# Substitutions in an antibody Fv against a PilT domain protein

The target was a PilT protein domain protein from Thermoproteota: MSRRGLRLLLDTSFLLPVLGFETSQRVMRALPRLAGHELYYSEISLLEALWKIVKVLRGRPAGDIQRVVEGVQAIRDSMSHAPMTAEAVEQAIRMYMMGHRDMVDNLLYSIALANNLTLLTIDDSLVEFIRRHKLPEEHITTPEEL

The starting Fv was: VH: EVKLEESGGGLVQPGGSMKLSCAASGFNSNSFVIDWVRQSPEKGLEWVAEILRFGIYIAIHYAESVKGRFTVSRDDSKSSVYLQMNSLRAEDTGIYYCSGGPLEYWGQGTLVTVSA VL: QVVLTQSPGIMSASPGEKVTITCSASSSVGAVYWFQQKPGTSPKLWIYSTSNLASGVPARFRGSGSGTSYSLTISRMEAEDAATYYCQQDFYEPPTFGGGTKLEIK

The predicted pose of the binder on its target:
Amino acid sequence: MSRRGLRLLLDTSFLLPVLGFETSQRVMRALPRLAGHELYYSEISLLEALWKIVKVLRGRPAGDIQRVVEGVQAIRDSMSHAPMTAEAVEQAIRMYMMGHRDMVDNLLYSIALANNLTLLTIDDSLVEFIRRHKLPEEHITTPEEL
Amino acid sequence: EVKLEESGGGLVQPGGSMKLSCAASGFNSNSFVIDWVRQSPEKGLEWVAEILRFGIYIAIHYAESVKGRFTVSRDDSKSSVYLQMNSLRAEDTGIYYCSGGPLEYWGQGTLVTVSA
Amino acid sequence: QVVLTQSPGIMSASPGEKVTITCSASSSVGAVYWFQQKPGTSPKLWIYSTSNLASGVPARFRGSGSGTSYSLTISRMEAEDAATYYCQQDFYEPPTFGGGTKLEIK
Repeated sequence: MSRRGLRLLLDTSFLLPVLGFETSQRVMRALPRLAGHELYYSEISLLEALWKIVKVLRGRPAGDIQRVVEGVQAIRDSMSHAPMTAEAVEQAIRMYMMGHRDMVDNLLYSIALANNLTLLTIDDSLVEFIRRHKLPEEHITTPEEL
Repeated sequence: EVKLEESGGGLVQPGGSMKLSCAASGFNSNSFVIDWVRQSPEKGLEWVAEILRFGIYIAIHYAESVKGRFTVSRDDSKSSVYLQMNSLRAEDTGIYYCSGGPLEYWGQGTLVTVSA
Repeated sequence: QVVLTQSPGIMSASPGEKVTITCSASSSVGAVYWFQQKPGTSPKLWIYSTSNLASGVPARFRGSGSGTSYSLTISRMEAEDAATYYCQQDFYEPPTFGGGTKLEIK
């Protein structure tokens, strides 16, 4: 293998395509580069994805719901689960108290840290927060670094 | 071990058709990408098409220069990707590579010559 | 589409000489990739994500840059480094390659 293999925890943006929803070109163009890495998911990201999806699905045919169900099954069958541990909860709360108010992002980063994974995200403000507060940068990455 | 091998190249007249094969083994069945890239003295390396699988998401994309004339397909049972080329033109002449990873693993290439 | 312009198109370097090859993008990209190709062979991934050396690439190679300006540098030219080098971007569809730089040994 010519490239370093990573253990990637996918943020919500990277799970949406599996559930049938296209996102930004930054995410969609990066999907090929996920090949060769170990992929992890958190149920926190699934919950966030479902909130976004139900707002789009309002008034749509039941067939669209079935595609989402199949996508969730595919995620559970093809990716490894990253559990929310007590250590991750503590770290996420500390990030909130340090000024980062997006608890989904706080939890995802903290789950990655506690499980020795690397969070893949397009949230540049989260990346900047991690760097500014000198939190471990080896547990967060962006598509540009793949 | 990842292994890629192209086949099916040769001589063809303008307007003709040809089908290339890419035998691709050693890839993760849940997440893979195969690109067709061609090379000629006039244009250098040129991306032609891509098939991506990411979970249940499948996408196929084509370069504008080949859209409508070329079709990518996959046969999972044979671990193969195909490039069907129709309405061939002189400018389609070149060495065609299949590549995976993306662009990390390359086959040896197969020569396609489009000439009257 | 994003056009990648490599400079120079052809160059020669003596053993031990520092070599720099440039890749200029028509609009800002997030990273570039570099490929080495020798006659009669397939391209090889050489540098990924701007600055990471692919497995087996000698430490004398370095990649750098950001935005629209990228480079590949060889600190001390070796005979085996004679090859054609291509840069590539895959952040905007379609993925595009530079025109190549043919590097020859004197």

Every structure here is a model, and every verdict on binding is a prediction from the modelled interface, not a measurement. Numbering is sequential along each chain. Binder residues carry a VH or VL label, and unlabelled residues are the target's.

The site was largely helical. VH CDR-H2 lay against a hydrophobic patch that included Val18, Met28, Leu31, Leu34, Ala74 and Met79. Nearby, Arg29 formed salt bridges with VH Glu50 and VL Asp90, while CDR-H3 rested on Pro32 and Arg33. The Fv also reached both ends of the target, around Arg3 and Glu144. Each mutant was made from the best design so far, the baseline, and compared with it.

## VH F54L

Predicted affinity increased with this CDR-H2 substitution, and it became the baseline. VH Phe54 had lain against Val18, Leu31, Leu34, Leu39 and Met79, whereas the smaller leucine settled on Leu34 and Ala35. Elsewhere, VH Tyr57 reached Pro17 and VL Asp90 gained a salt bridge with Arg33, although hydrogen bonds to the target's N-terminal backbone were lost. Neighbouring residues may have seated better, but the contacts offered no clear explanation.

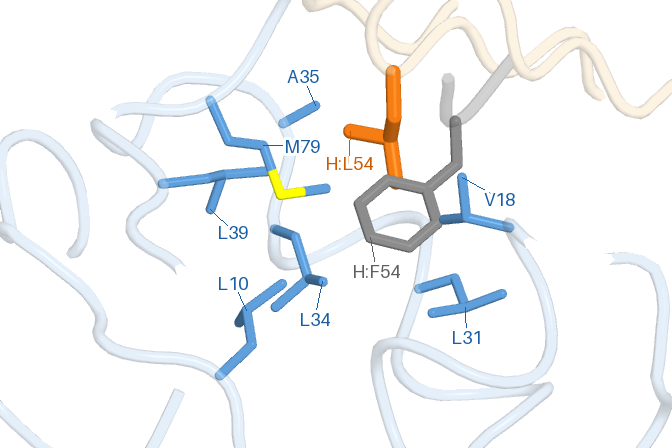
VH F54L among target residues including Val18, Leu31, Leu34 and Ala35, with the old side chain in gray, the new one in orange and the target's residues in blue. In every panel, a dashed line is a polar contact in that particular model; the text goes by what most predictions agree on, which may be fewer bonds.

## VL D90W

The modelled interaction became much weaker, and the baseline stood. In CDR-L3, VL Asp90 had formed salt bridges with Arg29 and Arg33. Tryptophan lay against both arginines, Ala30 and Pro143, and made a backbone hydrogen bond to Arg29, but it offered no negative charge. The bridge from VH Glu50 to Arg29 also broke. The added packing apparently could not replace charge pairing on this basic stretch.

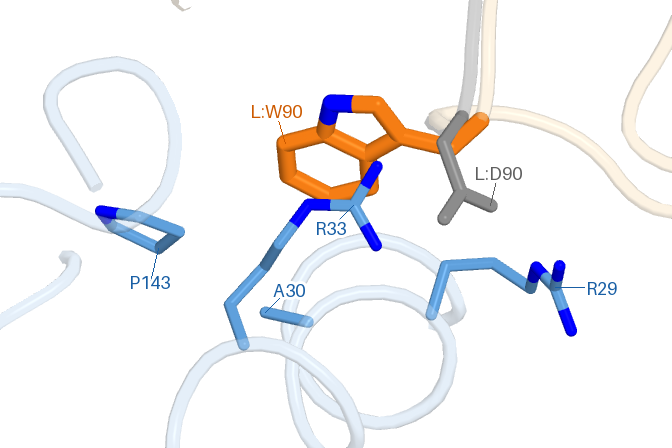
VL D90W beside the target's Arg29, Ala30, Arg33 and Pro143.

## VH V33L

This CDR-H1 mutant underperformed in silico and was dropped. VH Val33 had touched Pro32 and Ala35, and leucine kept only Pro32. VH Glu50 and VH Pro102 both lost their hold on Pro32, and VH Leu54 left Ala35. The longer side chain probably disturbed the close fit of several loops around the target's proline.

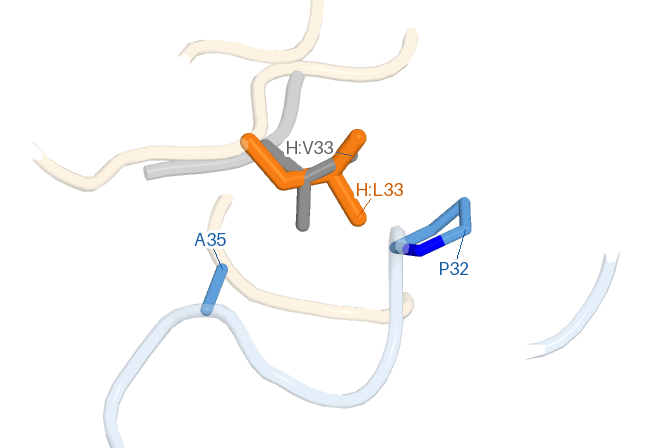
VH V33L with the target's Pro32 and Ala35.

## VL E93L

Leucine at this CDR-L3 position was predicted to be advantageous and was carried forward. VL Glu93 had only grazed Gln25 and Arg29, whereas leucine packed against Arg29. An arginine has a nonpolar stem as well as a charged tip, and with other acids already serving the tip, covering the stem may have been more useful. VL Phe91 regained a backbone hydrogen bond to Gln25, and the gain came despite VL Asp90 losing its salt bridge with Arg33.

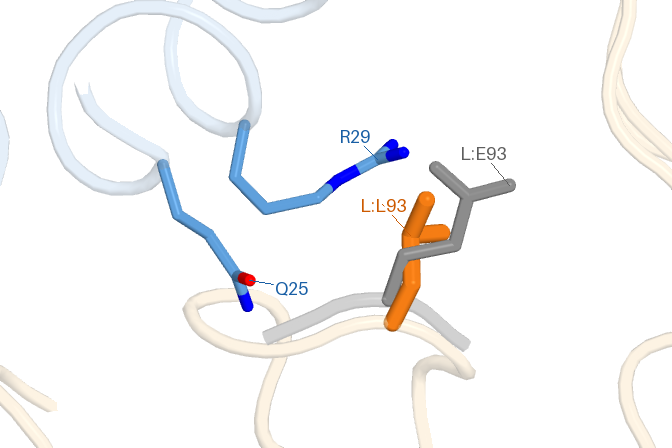
VL E93L near the target's Gln25 and Arg29.

## VH F32P + VL F91N

Together, these substitutions were predicted to impair binding, and neither was kept. VH Phe32 in CDR-H1 had brushed Ala35, and proline made no lasting contact. In CDR-L3, VL Phe91 had packed against Arg33 and Glu144. Asparagine traded that packing for a hydrogen bond to Arg33, while the backbone bond to Gln25 survived. Either the missing ring or proline's constraint on the loop could have been responsible.

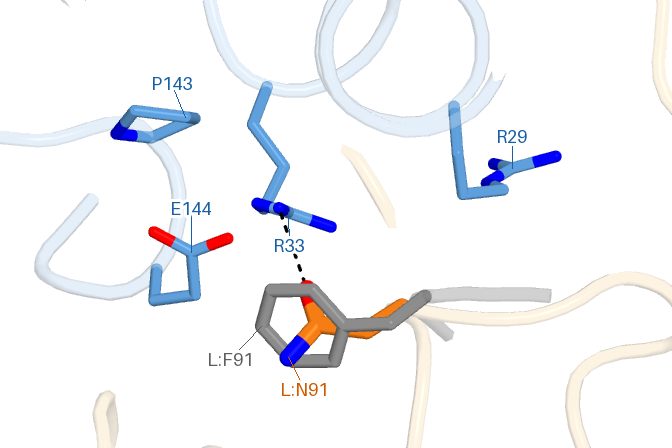
VL F91N with the target's Arg29, Arg33, Pro143 and Glu144.

## VH G101Q + VL F91L

Predicted affinity fell sharply, so this pair was discarded. VH Gly101 in CDR-H3 had only skirted the target. Glutamine there touched Ala35 and hydrogen-bonded to the backbone of Gly36, and its own backbone bonded to Arg3. VL Leu91 retained Glu144 but lost both the packing on Arg33 and the backbone bond to Gln25. As in the previous mutant, a decline accompanied removal of the ring from Arg33, which was suggestive, although neither mutant isolated that change.

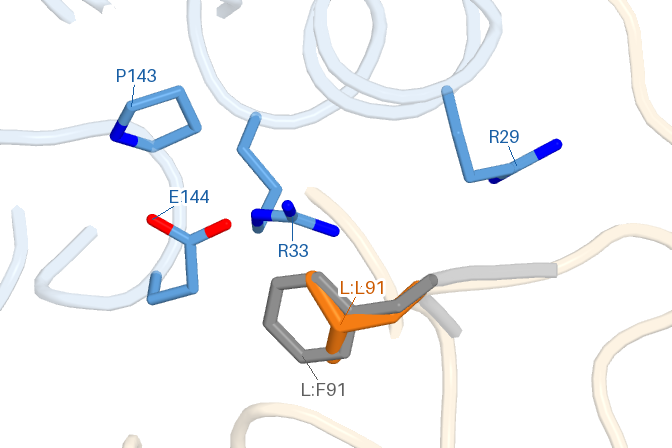
VL F91L with the target's Arg29, Arg33, Pro143 and Glu144.

## VH L52Y

The modelled interaction weakened with tyrosine at this CDR-H2 position, and leucine stayed. Both side chains packed against Leu31 and Pro32, so the ring gained no new partner. Meanwhile, VH Glu50 slipped off Pro32 and VH Leu54 off Ala35. Crowding was a possible cause, but the contact changes were too modest to establish it.

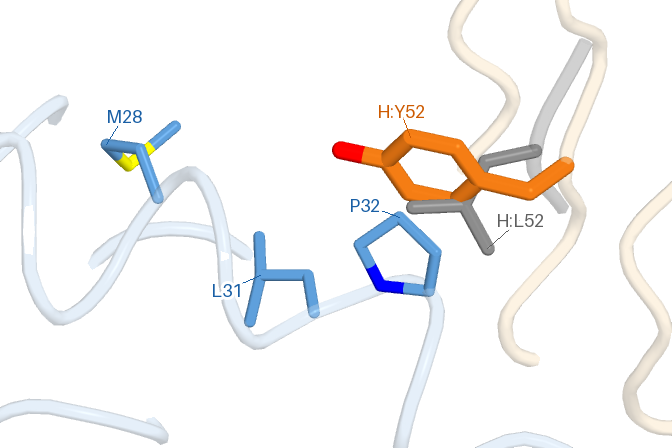
VH L52Y against the target's Met28, Leu31 and Pro32.

## VH S31N + VH G55L

This mutant outperformed the baseline in silico and replaced it. In CDR-H1, VH Ser31 had made only glancing contact with Ala35 and Gly36, whereas asparagine hydrogen-bonded to the backbone of Leu34. In CDR-H2, VH Gly55 had had no stable partner, and leucine now nestled against Val18, Ala74, Ile75, Ser78 and Met79. VH Leu54 shifted from Leu31 and Ala35 toward Val18. Covering a mostly hydrophobic surface and satisfying a backbone group were both plausible benefits, but their shares could not be separated.

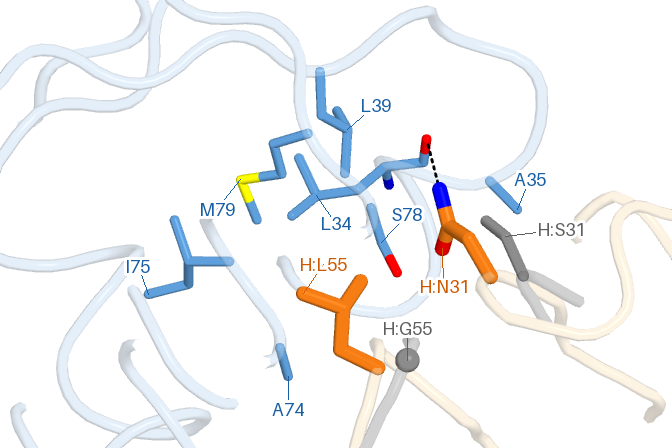
VH S31N + VH G55L with target residues including Leu34, Ala74, Ile75, Ser78 and Met79.

## VH Y57L

Predicted affinity was essentially unchanged, and the baseline was retained. VH Tyr57 in CDR-H2 had spanned Pro17, Met28 and Leu31, while leucine reached only Pro17. VH Ile56 also lost contact with Ala74. The ring's reach to Met28 and Leu31 therefore seemed to contribute little on balance.

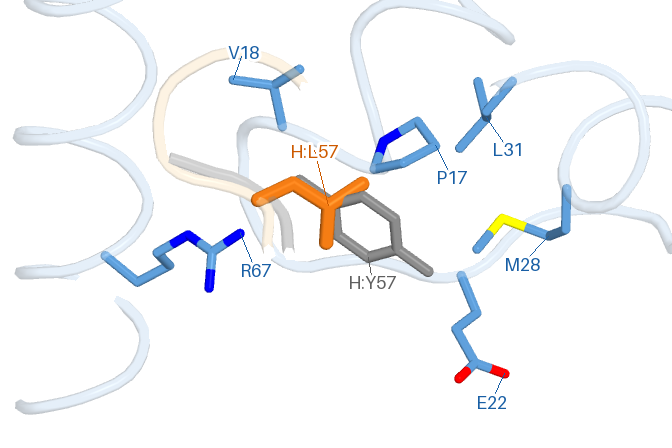
VH Y57L amid target residues including Pro17, Met28 and Leu31.

## VH Y57H

Histidine at the same position was predicted to be tolerated, with no advantage that warranted keeping it. Like leucine, it held Pro17 and gave up Met28 and Leu31. That an aliphatic side chain and a small polar ring both matched tyrosine suggested a permissive position.

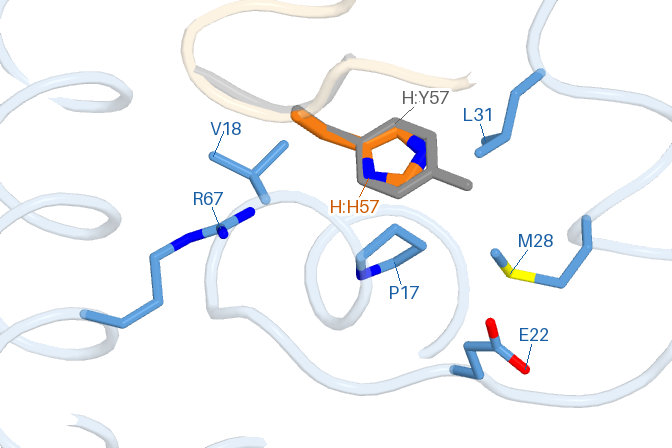
VH Y57H amid target residues including Pro17, Met28 and Leu31.

## VL Y92F

The modelled interaction stayed about level after this CDR-L3 substitution, which was not adopted. Phenylalanine lay against Gln25 just as tyrosine had. The hydroxyl thus appeared dispensable, with the ring sufficient for the contact.

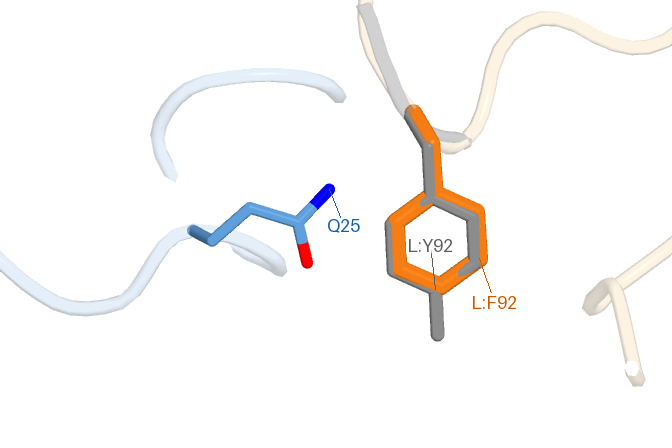
VL Y92F next to the target's Gln25.

## VH L54Y

This mutant performed much like the baseline in silico, so VH Leu54 remained. Leucine had touched Val18 and Leu34. Tyrosine kept both, added Leu31 and Met79, and hydrogen-bonded to the backbone of Phe14. The cost of burying a hydroxyl may have offset these contacts. Since a ring was accommodated here, at least alongside VH Leu55, the earlier gain from F54L could not simply be read as a rule against aromatics.

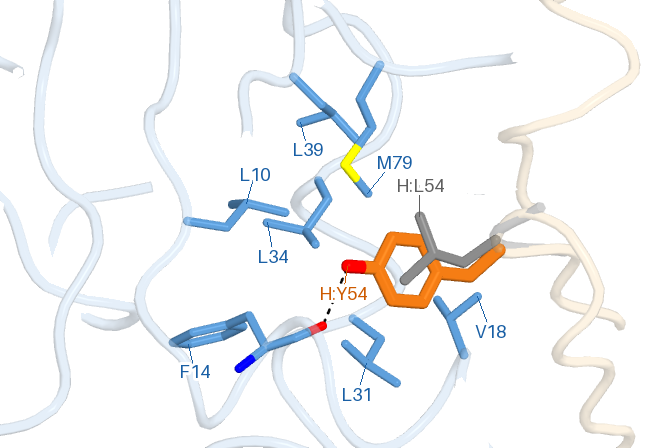
VH L54Y among target residues including Phe14, Val18, Leu31, Leu34 and Met79.

## VH G101D

Aspartate in CDR-H3 was predicted to be neutral for binding and was not carried forward. VH Gly101 had been in faint contact with Pro32 and Ala35. Aspartate packed against Ala35 and made a backbone hydrogen bond to Arg3. It formed no salt bridge with the basic N-terminal segment, which may explain why its charge brought no benefit.

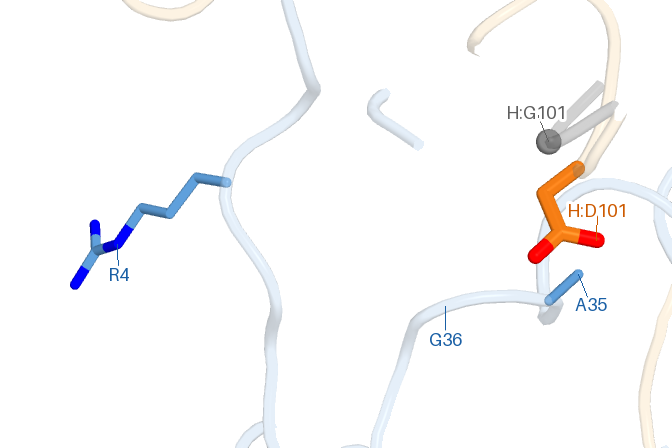
VH G101D near the target's Arg4, Ala35 and Gly36.

## VH G101N

Asparagine likewise left predicted affinity about where it was, and glycine stayed. It made the same contacts as aspartate, with Ala35 and Arg3, so charge seemed unimportant here. The tolerance of both cast more suspicion on VL F91L in the earlier pair with VH G101Q, although glutamine is longer and was tested on a different baseline.

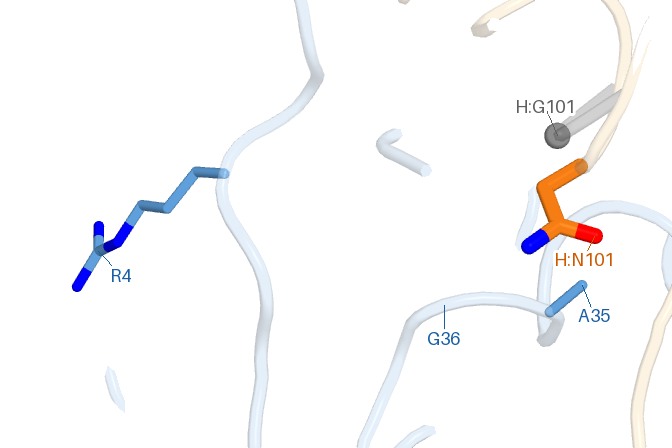
VH G101N near the target's Arg4, Ala35 and Gly36.

## VH Y57H + VL S49Y

The combination was predicted to be damaging and was set aside. VH His57 again kept only Pro17. In CDR-L2, VL Ser49 had hydrogen-bonded to the backbone of Glu144 and touched Glu145. Tyrosine lay against both glutamates but lost the hydrogen bond, and VL Phe91 came off Arg33. Because VH Y57H alone had been neutral on this baseline, VL S49Y was the likely cause, perhaps because its ring was too large to bond with the backbone as serine had.

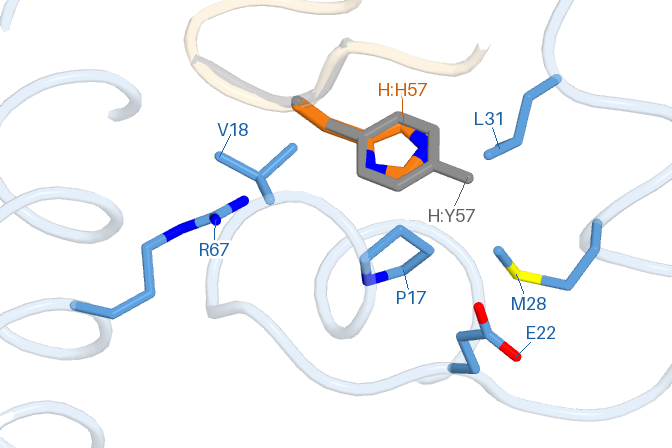
VH Y57H with target residues including Pro17, Met28 and Leu31.

## The best design

The best design combined VH S31N + VH F54L + VH G55L + VL E93L. Its predicted binding was far stronger than that of the starting Fv, and its interface was modelled with confidence.

Its sequence was: VH: EVKLEESGGGLVQPGGSMKLSCAASGFNSNNFVIDWVRQSPEKGLEWVAEILRLLIYIAIHYAESVKGRFTVSRDDSKSSVYLQMNSLRAEDTGIYYCSGGPLEYWGQGTLVTVSA VL: QVVLTQSPGIMSASPGEKVTITCSASSSVGAVYWFQQKPGTSPKLWIYSTSNLASGVPARFRGSGSGTSYSLTISRMEAEDAATYYCQQDFYLPPTFGGGTKLEIK

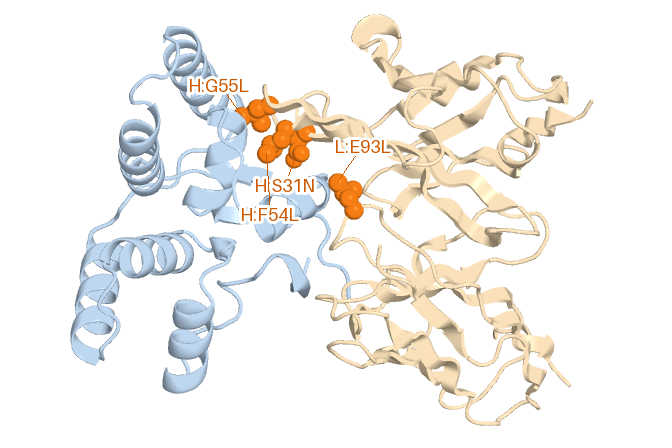
The whole final complex, with the target in pale blue, the binder in pale orange and the side chains that differ from the start as orange spheres.

## What the predictions favored

On the hydrophobic patch, the predictions favored nonpolar CDR-H2 side chains: VH Leu54 against Val18 and Leu34, and VH Leu55 extending to Ala74, Ile75 and Met79. The latter was tested only together with VH Asn31, which bonded to the backbone of Leu34. Around Pro32, the compact VH Val33 and VH Leu52 were preferred to larger replacements.

At Arg29, the preferred arrangement paired the acids VH Glu50 and VL Asp90 with nonpolar cover from VL Leu93. The evidence also leaned toward an aromatic VL Phe91 against Arg33, and a small hydrogen-bonding VL Ser49 at the backbone of Glu144.

There was some latitude at VH 57 (leucine or histidine), VH 101 (aspartate or asparagine), VH 54 (tyrosine) and VL 92 (phenylalanine), though none of these raised predicted affinity. The changes to avoid were trading the charge of VL Asp90 for bulk, enlarging the side chains around Pro32 and, less certainly, removing the ring at VL 91 or adding one at VL 49.